The target is a DUF192 domain-containing protein from Shewanella, possibly a single domain of it: MRTTSLSDHLQQPLIKQLYCPDNFWQRLRGLIGRPQLTADEGLFLPRCAAIHMLGMRLPLDIVFLDKELRVQRIVDGLKPGRFARCSQSYHTLELGSGAAQRLKLEIGQQLKIKGFK

The starting design is a 93-residue helical minibinder: NEAEDREGDAESAMLQKMSLAELRVVMMEKIEKARDRLRKLGELEEAQAKQNALEDPDDFFRNVRKLAEEAGQTLKAVYVNLIMKFQAQAELQ

Predicted starting complex, target first:
């Protein structure tokens, strides 16, 4: 996977190591078989509006974004084996459990991803 | 929202009652619809389309089986998850 970063609308850093899948299988596998995310890590899934916690052992925070990267929905601590969807979203972030609250993410907040339009 | 989550849970439960053969047919249908939606939105790039593994269904389903083993999940659970993910992709706004 390639690595980029997440920042707020003022370009203040939020996540320093944001993983992006480079192909369909990386996108499908997601975090399966990877070490638990640190506070500085996340996964960006472009063009994704639903998450199933397949093969995960620990909860994740799920952030659904619209096409312009504005926060549409936040699911704090989605548990293993559970499902979440946001029909109004266009992209998804997976973060370590508790990260959304720690970063003070809010509905409607504008985010930026380095190298992504 | 919680209503969409409940709909997803109900859909998952219904799909889990289907056979693997039926689920494969549904999955291929949802994949096709998802690709068509992305094409209509101008978001499907040629390189990304090639890596969707739709060009070789046998290779695709072999890789799905490997994913199920890696995830420690049944093949049915993986099929249900992928169907729901591709359906969400097909409905992308």

The target site includes a helical stretch with hydrophobic Phe24, Trp25, Leu28, Leu31 and Ile32, strands bearing His52, Phe83 and Tyr90, and loop residues such as Leu54 and Ser87. It is rich in arginines, including Arg27, Arg47, Arg82 and Arg85. All structures and binding effects here are computed and would need confirming by experiment. Each mutant is compared with its parent, the best design so far.

## Q89E

Q: Binder Gln89, in helix 5, hydrogen-bonds to target Arg27 and the Arg47 backbone. Is it true that Q89E would leave binding unaffected?

A: No, predicted binding rises sharply, and this mutant becomes the parent. Glu89 forms a salt bridge with target Arg27. The swap adds negative charge with little change in size, which probably suits the nearby arginines.

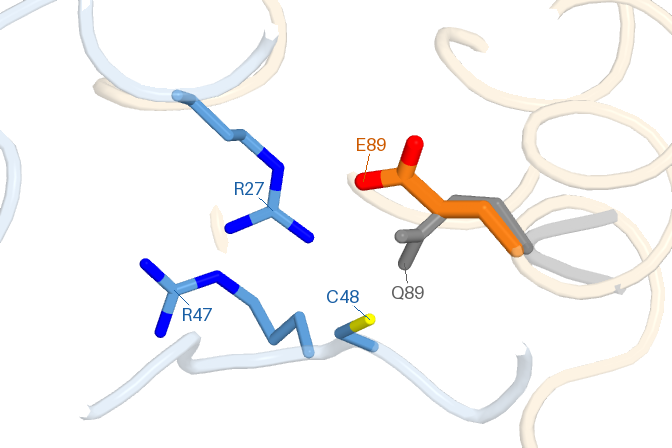
Q89E beside target Arg27 and Arg47, with the old side chain gray, the new one orange and target residues blue. Throughout, dashed lines are the polar contacts of just the one model drawn; the description keeps to bonds found in a majority of the models.

## K85Y

Q: Binder Lys85, in helix 5, only grazes target Ala50 and His52. Is the K85Y mutant a weaker or stronger partner?

A: Stronger, the prediction says, and the swap is kept. Tyr85 rests against target Leu31 and Cys48, while binder helix 1 gains some contacts and loses others. An aromatic ring plausibly fits this nonpolar patch better than a charged lysine.

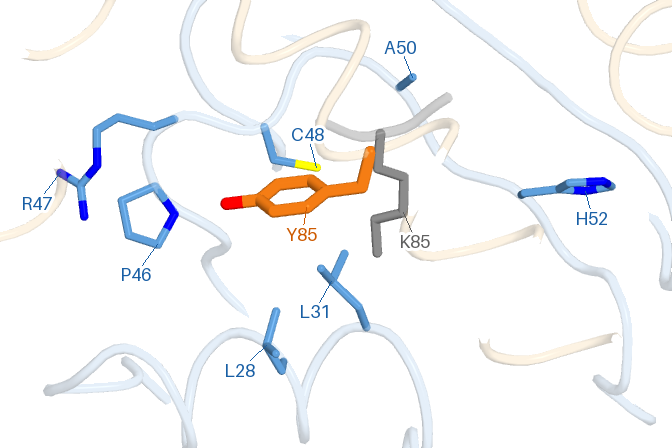
K85Y with target Leu31, Cys48, Ala50 and His52.

## E89Q

Q: In the current parent, binder Glu89 merely brushes target Arg47. How does the reversal E89Q stack up on binding?

A: Behind the parent in the calculation, so Glu89 stays. Gln89 regains its hydrogen bond to the target Arg47 backbone. Both directions of this swap suggest that negative charge helps here, even without a persistent salt bridge.

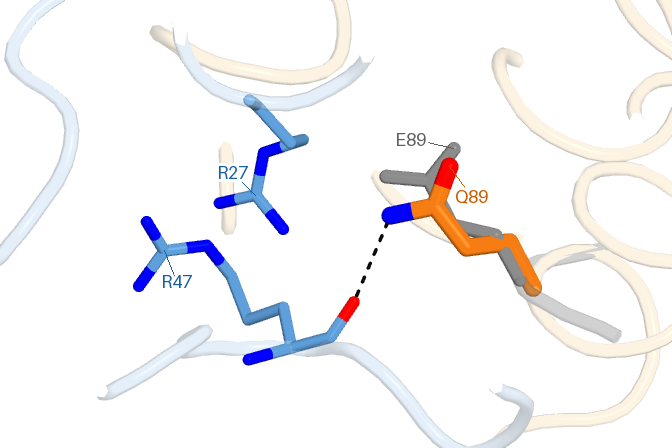
E89Q with target Arg27 and Arg47.

## E43V/F86E

Q: Binder loop residue Glu43 forms a salt bridge with target Arg47 and a hydrogen bond with Tyr90. Binder Phe86, in helix 5, lies against target Phe24 and Leu28. Would E43V/F86E leave binding unaffected?

A: No, computed binding drops steeply, and the parent stands. Val43 touches target Arg47 without pairing its charge, Glu86 hardly reaches target Leu28, and the binder shifts position. Losing a salt bridge and putting charge on a hydrophobic patch could both hurt, but their shares are unknown.

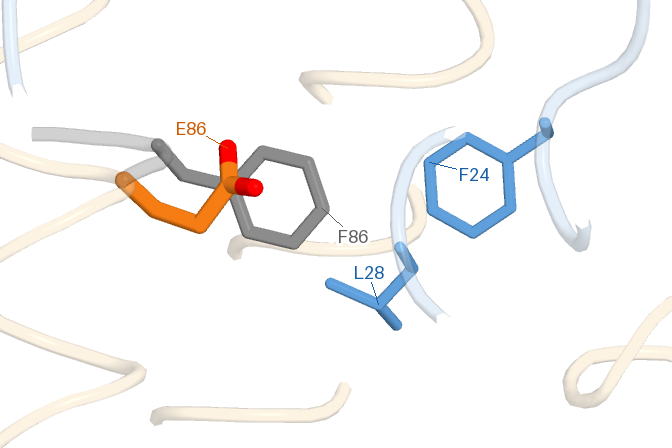
F86E with target Phe24 and Leu28.

## L41M

Q: Binder Leu41, in helix 2, leans on target Tyr90. Does L41M make a weaker or stronger partner?

A: Neither, by prediction, so Leu41 remains. Met41 meets the same ring, suggesting that either hydrophobic side chain can serve.

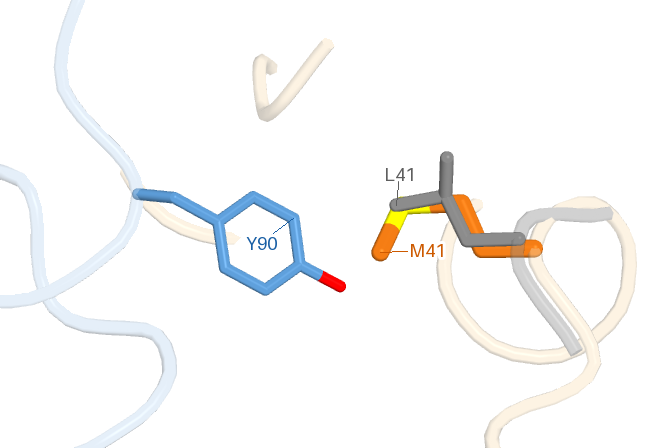
L41M with target Tyr90.

## E43D

Q: Binder Glu43 pairs with target Arg47 and hydrogen-bonds to Tyr90. How does the shorter acid of E43D compare with the parent?

A: Roughly level in modelled binding, and it is not adopted. Asp43 keeps the salt bridge but loses the bond to target Tyr90, which therefore seems dispensable.

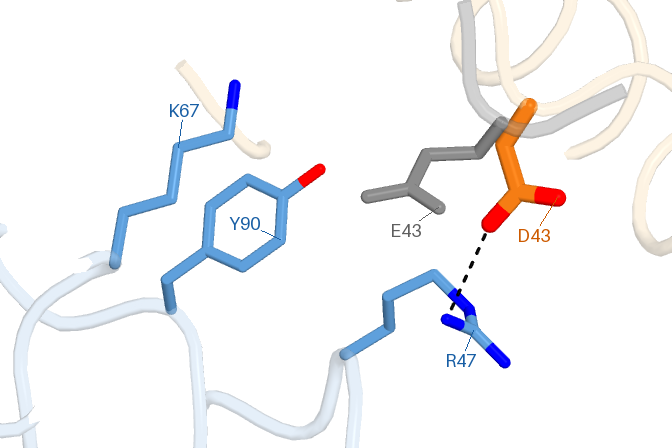
E43D with target Arg47, Lys67 and Tyr90.

## D5Q

Q: Binder Asp5, in helix 1, forms a salt bridge with target Arg73, touches Ala84 and hydrogen-bonds to the Arg85 backbone. Is it true that D5Q would leave binding unaffected?

A: Yes, essentially no change is predicted, and Asp5 stays. Gln5 only skims the target near Arg73 and Phe83, so the aspartate's contacts may bring little net benefit.

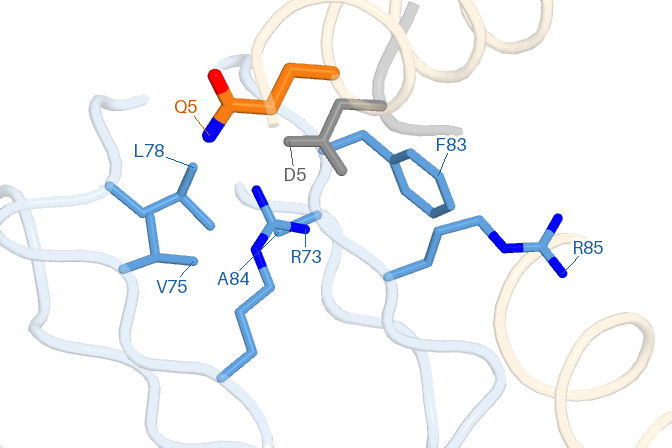
D5Q with target Arg73, Phe83, Ala84 and Arg85.

## L38A

Q: Binder Leu38, in helix 2, makes glancing contact with target Arg47. Is the L38A mutant a weaker or stronger partner?

A: Apparently neither in the model, and the parent is retained. Ala38 has no lasting target contact, and other contacts rearrange. The leucine probably contributes little directly.

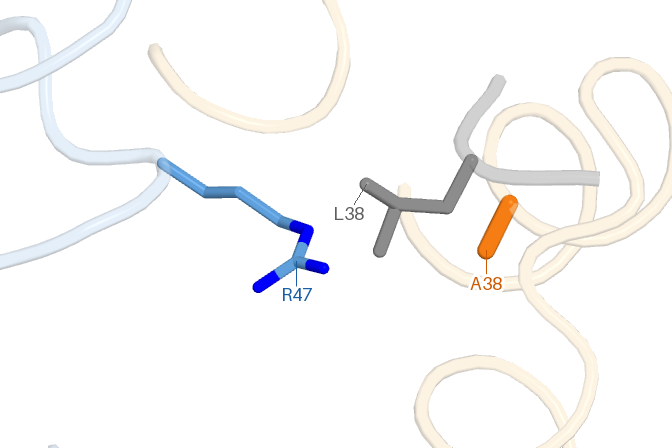
L38A with target Arg47.

## L82V/L92I

Q: Binder Leu82, in helix 5, sits against target Leu28 and Ile32, while binder loop residue Leu92 meets target Arg47 and Tyr90. How does L82V/L92I stack up?

A: Behind the parent on predicted binding, so neither swap is kept. Both new residues retain those partners, leaving the drop unexplained by the contacts. Branching closer to the backbone may alter the fit at either position.

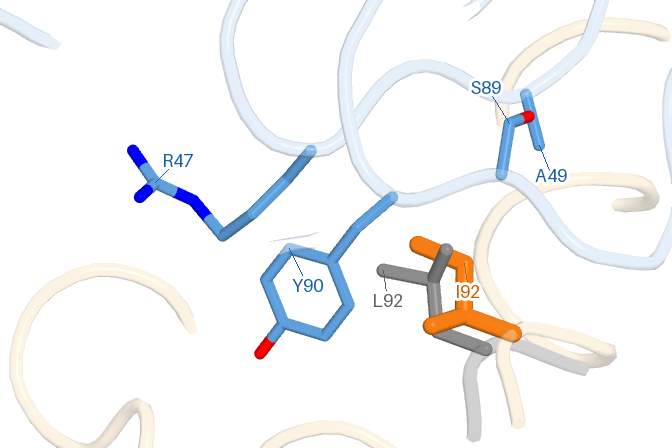
L92I with target Arg47, Ala49, Ser89 and Tyr90.

## D9N

Q: Binder Asp9, in helix 1, has a salt bridge to target Arg82. Would binding be unaffected by D9N?

A: Essentially yes, as computed, and Asp9 remains. Asn9 hydrogen-bonds to the target Phe83 backbone instead, perhaps making up for the lost charge pair.

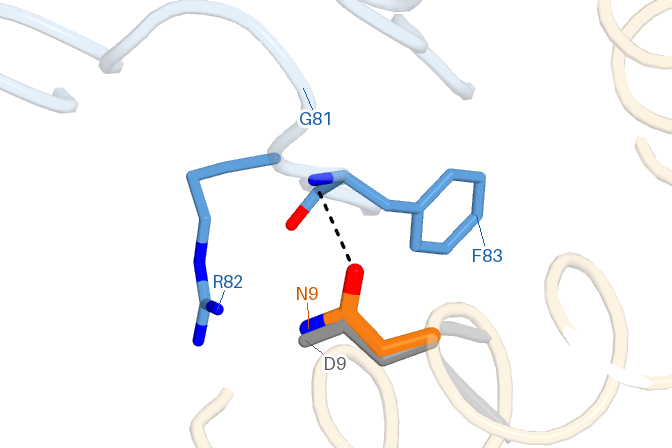
D9N with target Gly81, Arg82 and Phe83.

## L82V

Q: Binder Leu82 contacts target Leu28 and Ile32. Does L82V alone give a weaker or stronger partner?

A: Much weaker, by prediction, so Leu82 stays. Val82 reaches target Leu28 but no longer Ile32. Valine is shorter and less favorable in a helix, which could account for the drop in both mutants carrying it. The contacts do not clearly show why the loss is milder alongside L92I.

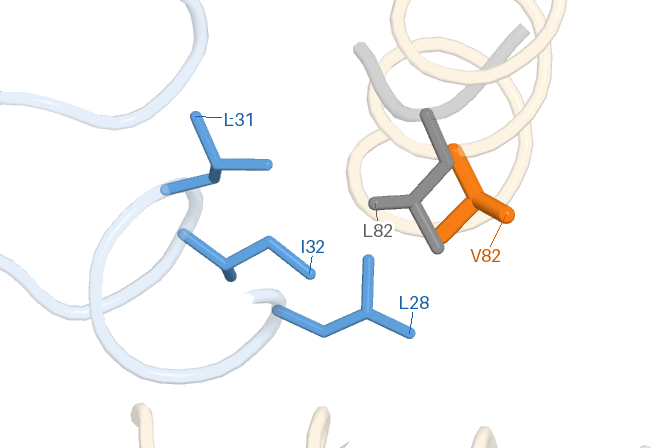
L82V with target Leu28, Leu31 and Ile32.

## E4N

Q: Binder Glu4, early in helix 1, hydrogen-bonds to target Ser87. How does E4N fare against the parent?

A: It falls behind in computed binding and is set aside. Asn4 has no stable target contact, and binder Asp5 and Asp9 lose contacts too. The longer glutamate may help hold this end of the helix against the target.

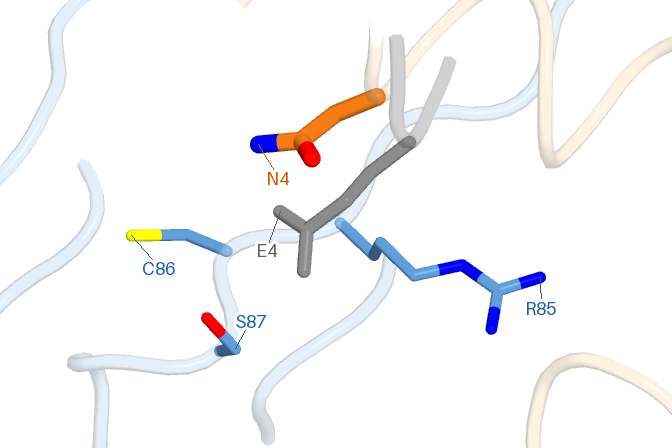
E4N with target Arg85, Cys86 and Ser87.

## G8Q

Q: Binder Gly8, in helix 1, scarcely meets target Phe83. Is it true that G8Q would leave binding unaffected?

A: Yes, predicted binding is about the same, and Gly8 is retained. Gln8 lies against target Phe83, but a polar, flexible side chain may gain little from that contact.

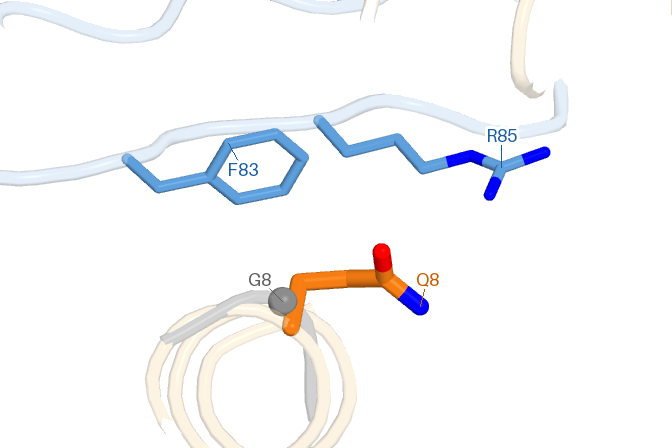
G8Q with target Phe83 and Arg85.

## D9E/A77E

Q: Binder Asp9 pairs with target Arg82, and binder Ala77, in helix 5, touches target Leu54. Is D9E/A77E a weaker or stronger partner?

A: Stronger in the model, and both swaps enter the parent. Glu9 keeps the salt bridge while adding packing and a backbone hydrogen bond at target Phe83. Glu77 still touches target Leu54. The extra reach of Glu9 is a plausible reason, but neither swap is tested alone.

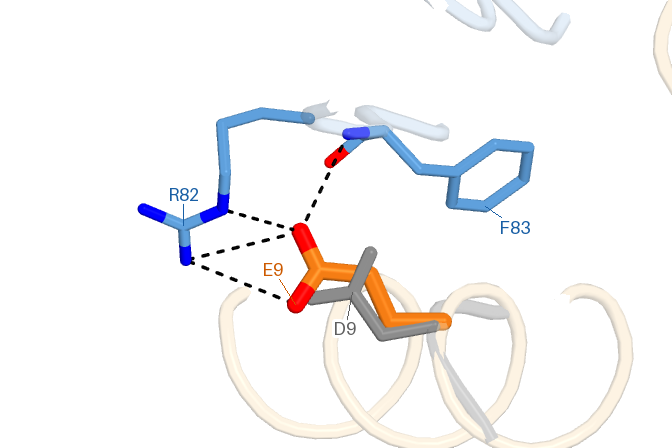
D9E with target Arg82 and Phe83.

## N81Q

Q: Binder Asn81, in helix 5, hydrogen-bonds to the target backbone at Leu31 and His52. How does N81Q measure up to the parent?

A: Roughly level in predicted binding, so Asn81 stays. Gln81 bonds to the target Leu54 backbone and nestles against Ile32, His52 and Leu54. One set of contacts seems to replace another of similar worth.

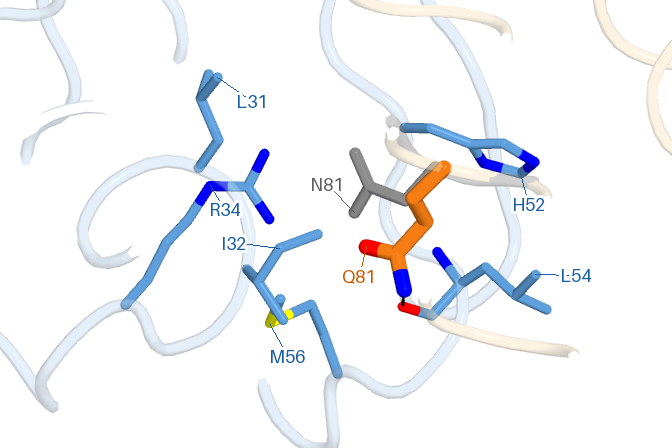
N81Q with target Leu31, Ile32, His52 and Leu54.

## E91V

Q: Binder Glu91, in helix 5, forms a salt bridge with target Arg85. Would E91V leave binding unaffected?

A: No, binding is expected to drop, and the swap is discarded. Val91 makes no consistent contact with the target, so the lost charge pair is the likely cost.

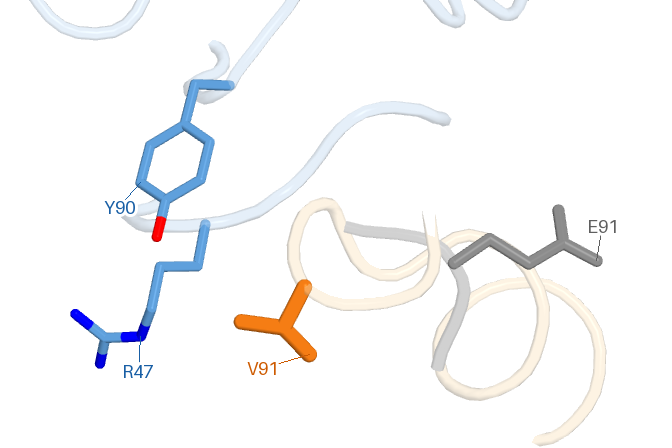
E91V with target Arg47 and Tyr90, the old binder overlaid on the new pose.

## S12L/E43L

Q: Binder Ser12, in helix 1, hydrogen-bonds to target His52, while binder Glu43 engages target Arg47 and Tyr90. Is S12L/E43L a weaker or stronger partner?

A: Far weaker, as computed, and the parent stands. Leu12 touches target His52 without the hydrogen bond, and Leu43 loses steady contact altogether. Both mutants lacking an acid at binder position 43 fare badly, hinting that its charge matters, though each carries a second swap.

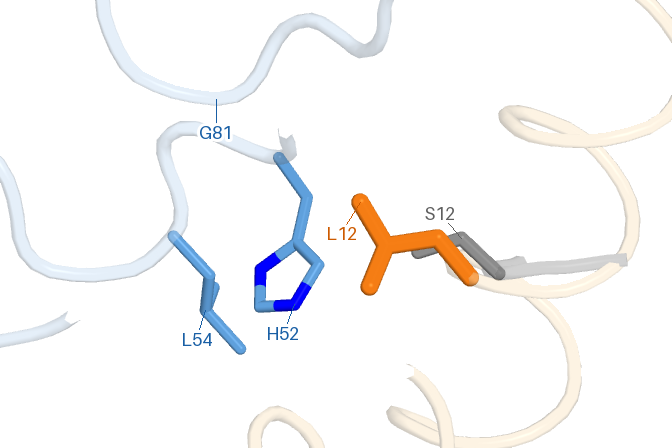
S12L with target His52, Leu54 and Gly81.

## E46P/A88I

Q: Binder Glu46, in helix 3, forms salt bridges with target Arg27 and Arg47. Binder Ala88, in helix 5, touches target Ala49. How does E46P/A88I stack up?

A: Behind the parent on predicted binding, so neither swap is kept. Ile88 extends its packing to target Ala50, Phe83 and Arg85, while Pro46 has no lasting contact. Lost salt bridges or proline's strain on a helix may be responsible, although crowding by Ile88 cannot be excluded.

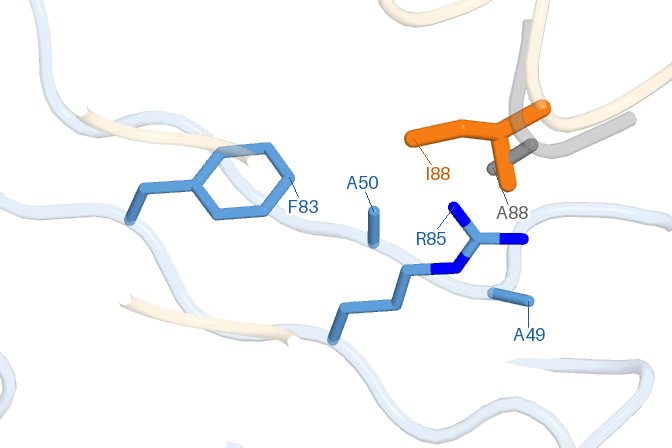
A88I with target Ala49, Ala50, Phe83 and Arg85.

## The resulting design

The best design carries D9E/A77E/K85Y/Q89E and is predicted to bind far better than the start, with a confidently modelled interface: NEAEDREGEAESAMLQKMSLAELRVVMMEKIEKARDRLRKLGELEEAQAKQNALEDPDDFFRNVRKLAEEAGQTLKEVYVNLIMYFQAEAELQ

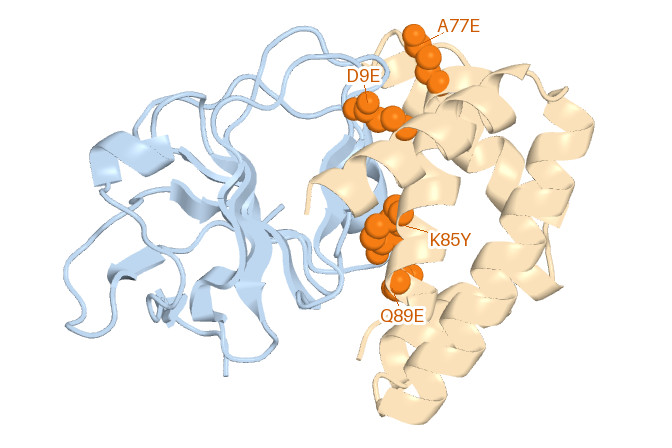
The whole final complex, with the target pale blue, the binder pale orange and side chains changed from the start as orange spheres.

## What this target wants

The predictions favor hydrophobic packing surrounded by acidic side chains. Binder Leu82, Tyr85 and Phe86 cover target Phe24, Leu28, Leu31 and Ile32, and single swaps support leucine over valine at 82 and tyrosine over lysine at 85. Binder Phe60, Val64 and Leu67 cover target Trp25, although no mutant tests them.

Around this patch, the predictions favor glutamate at binder positions 89 and 91, near target arginines, and at 4, beside target Ser87. Support for an acid at binder position 43, and for Glu46, Ser12, Phe86 and the Glu9/Glu77 pair, is less direct because it comes from double swaps. Binder positions 5, 8, 38, 41 and 81 tolerate the replacements tried without a predicted gain.

The changes to avoid, on these estimates, are shortening binder Leu82, neutralizing the favored acids and probably placing charge against target Phe24 and Leu28.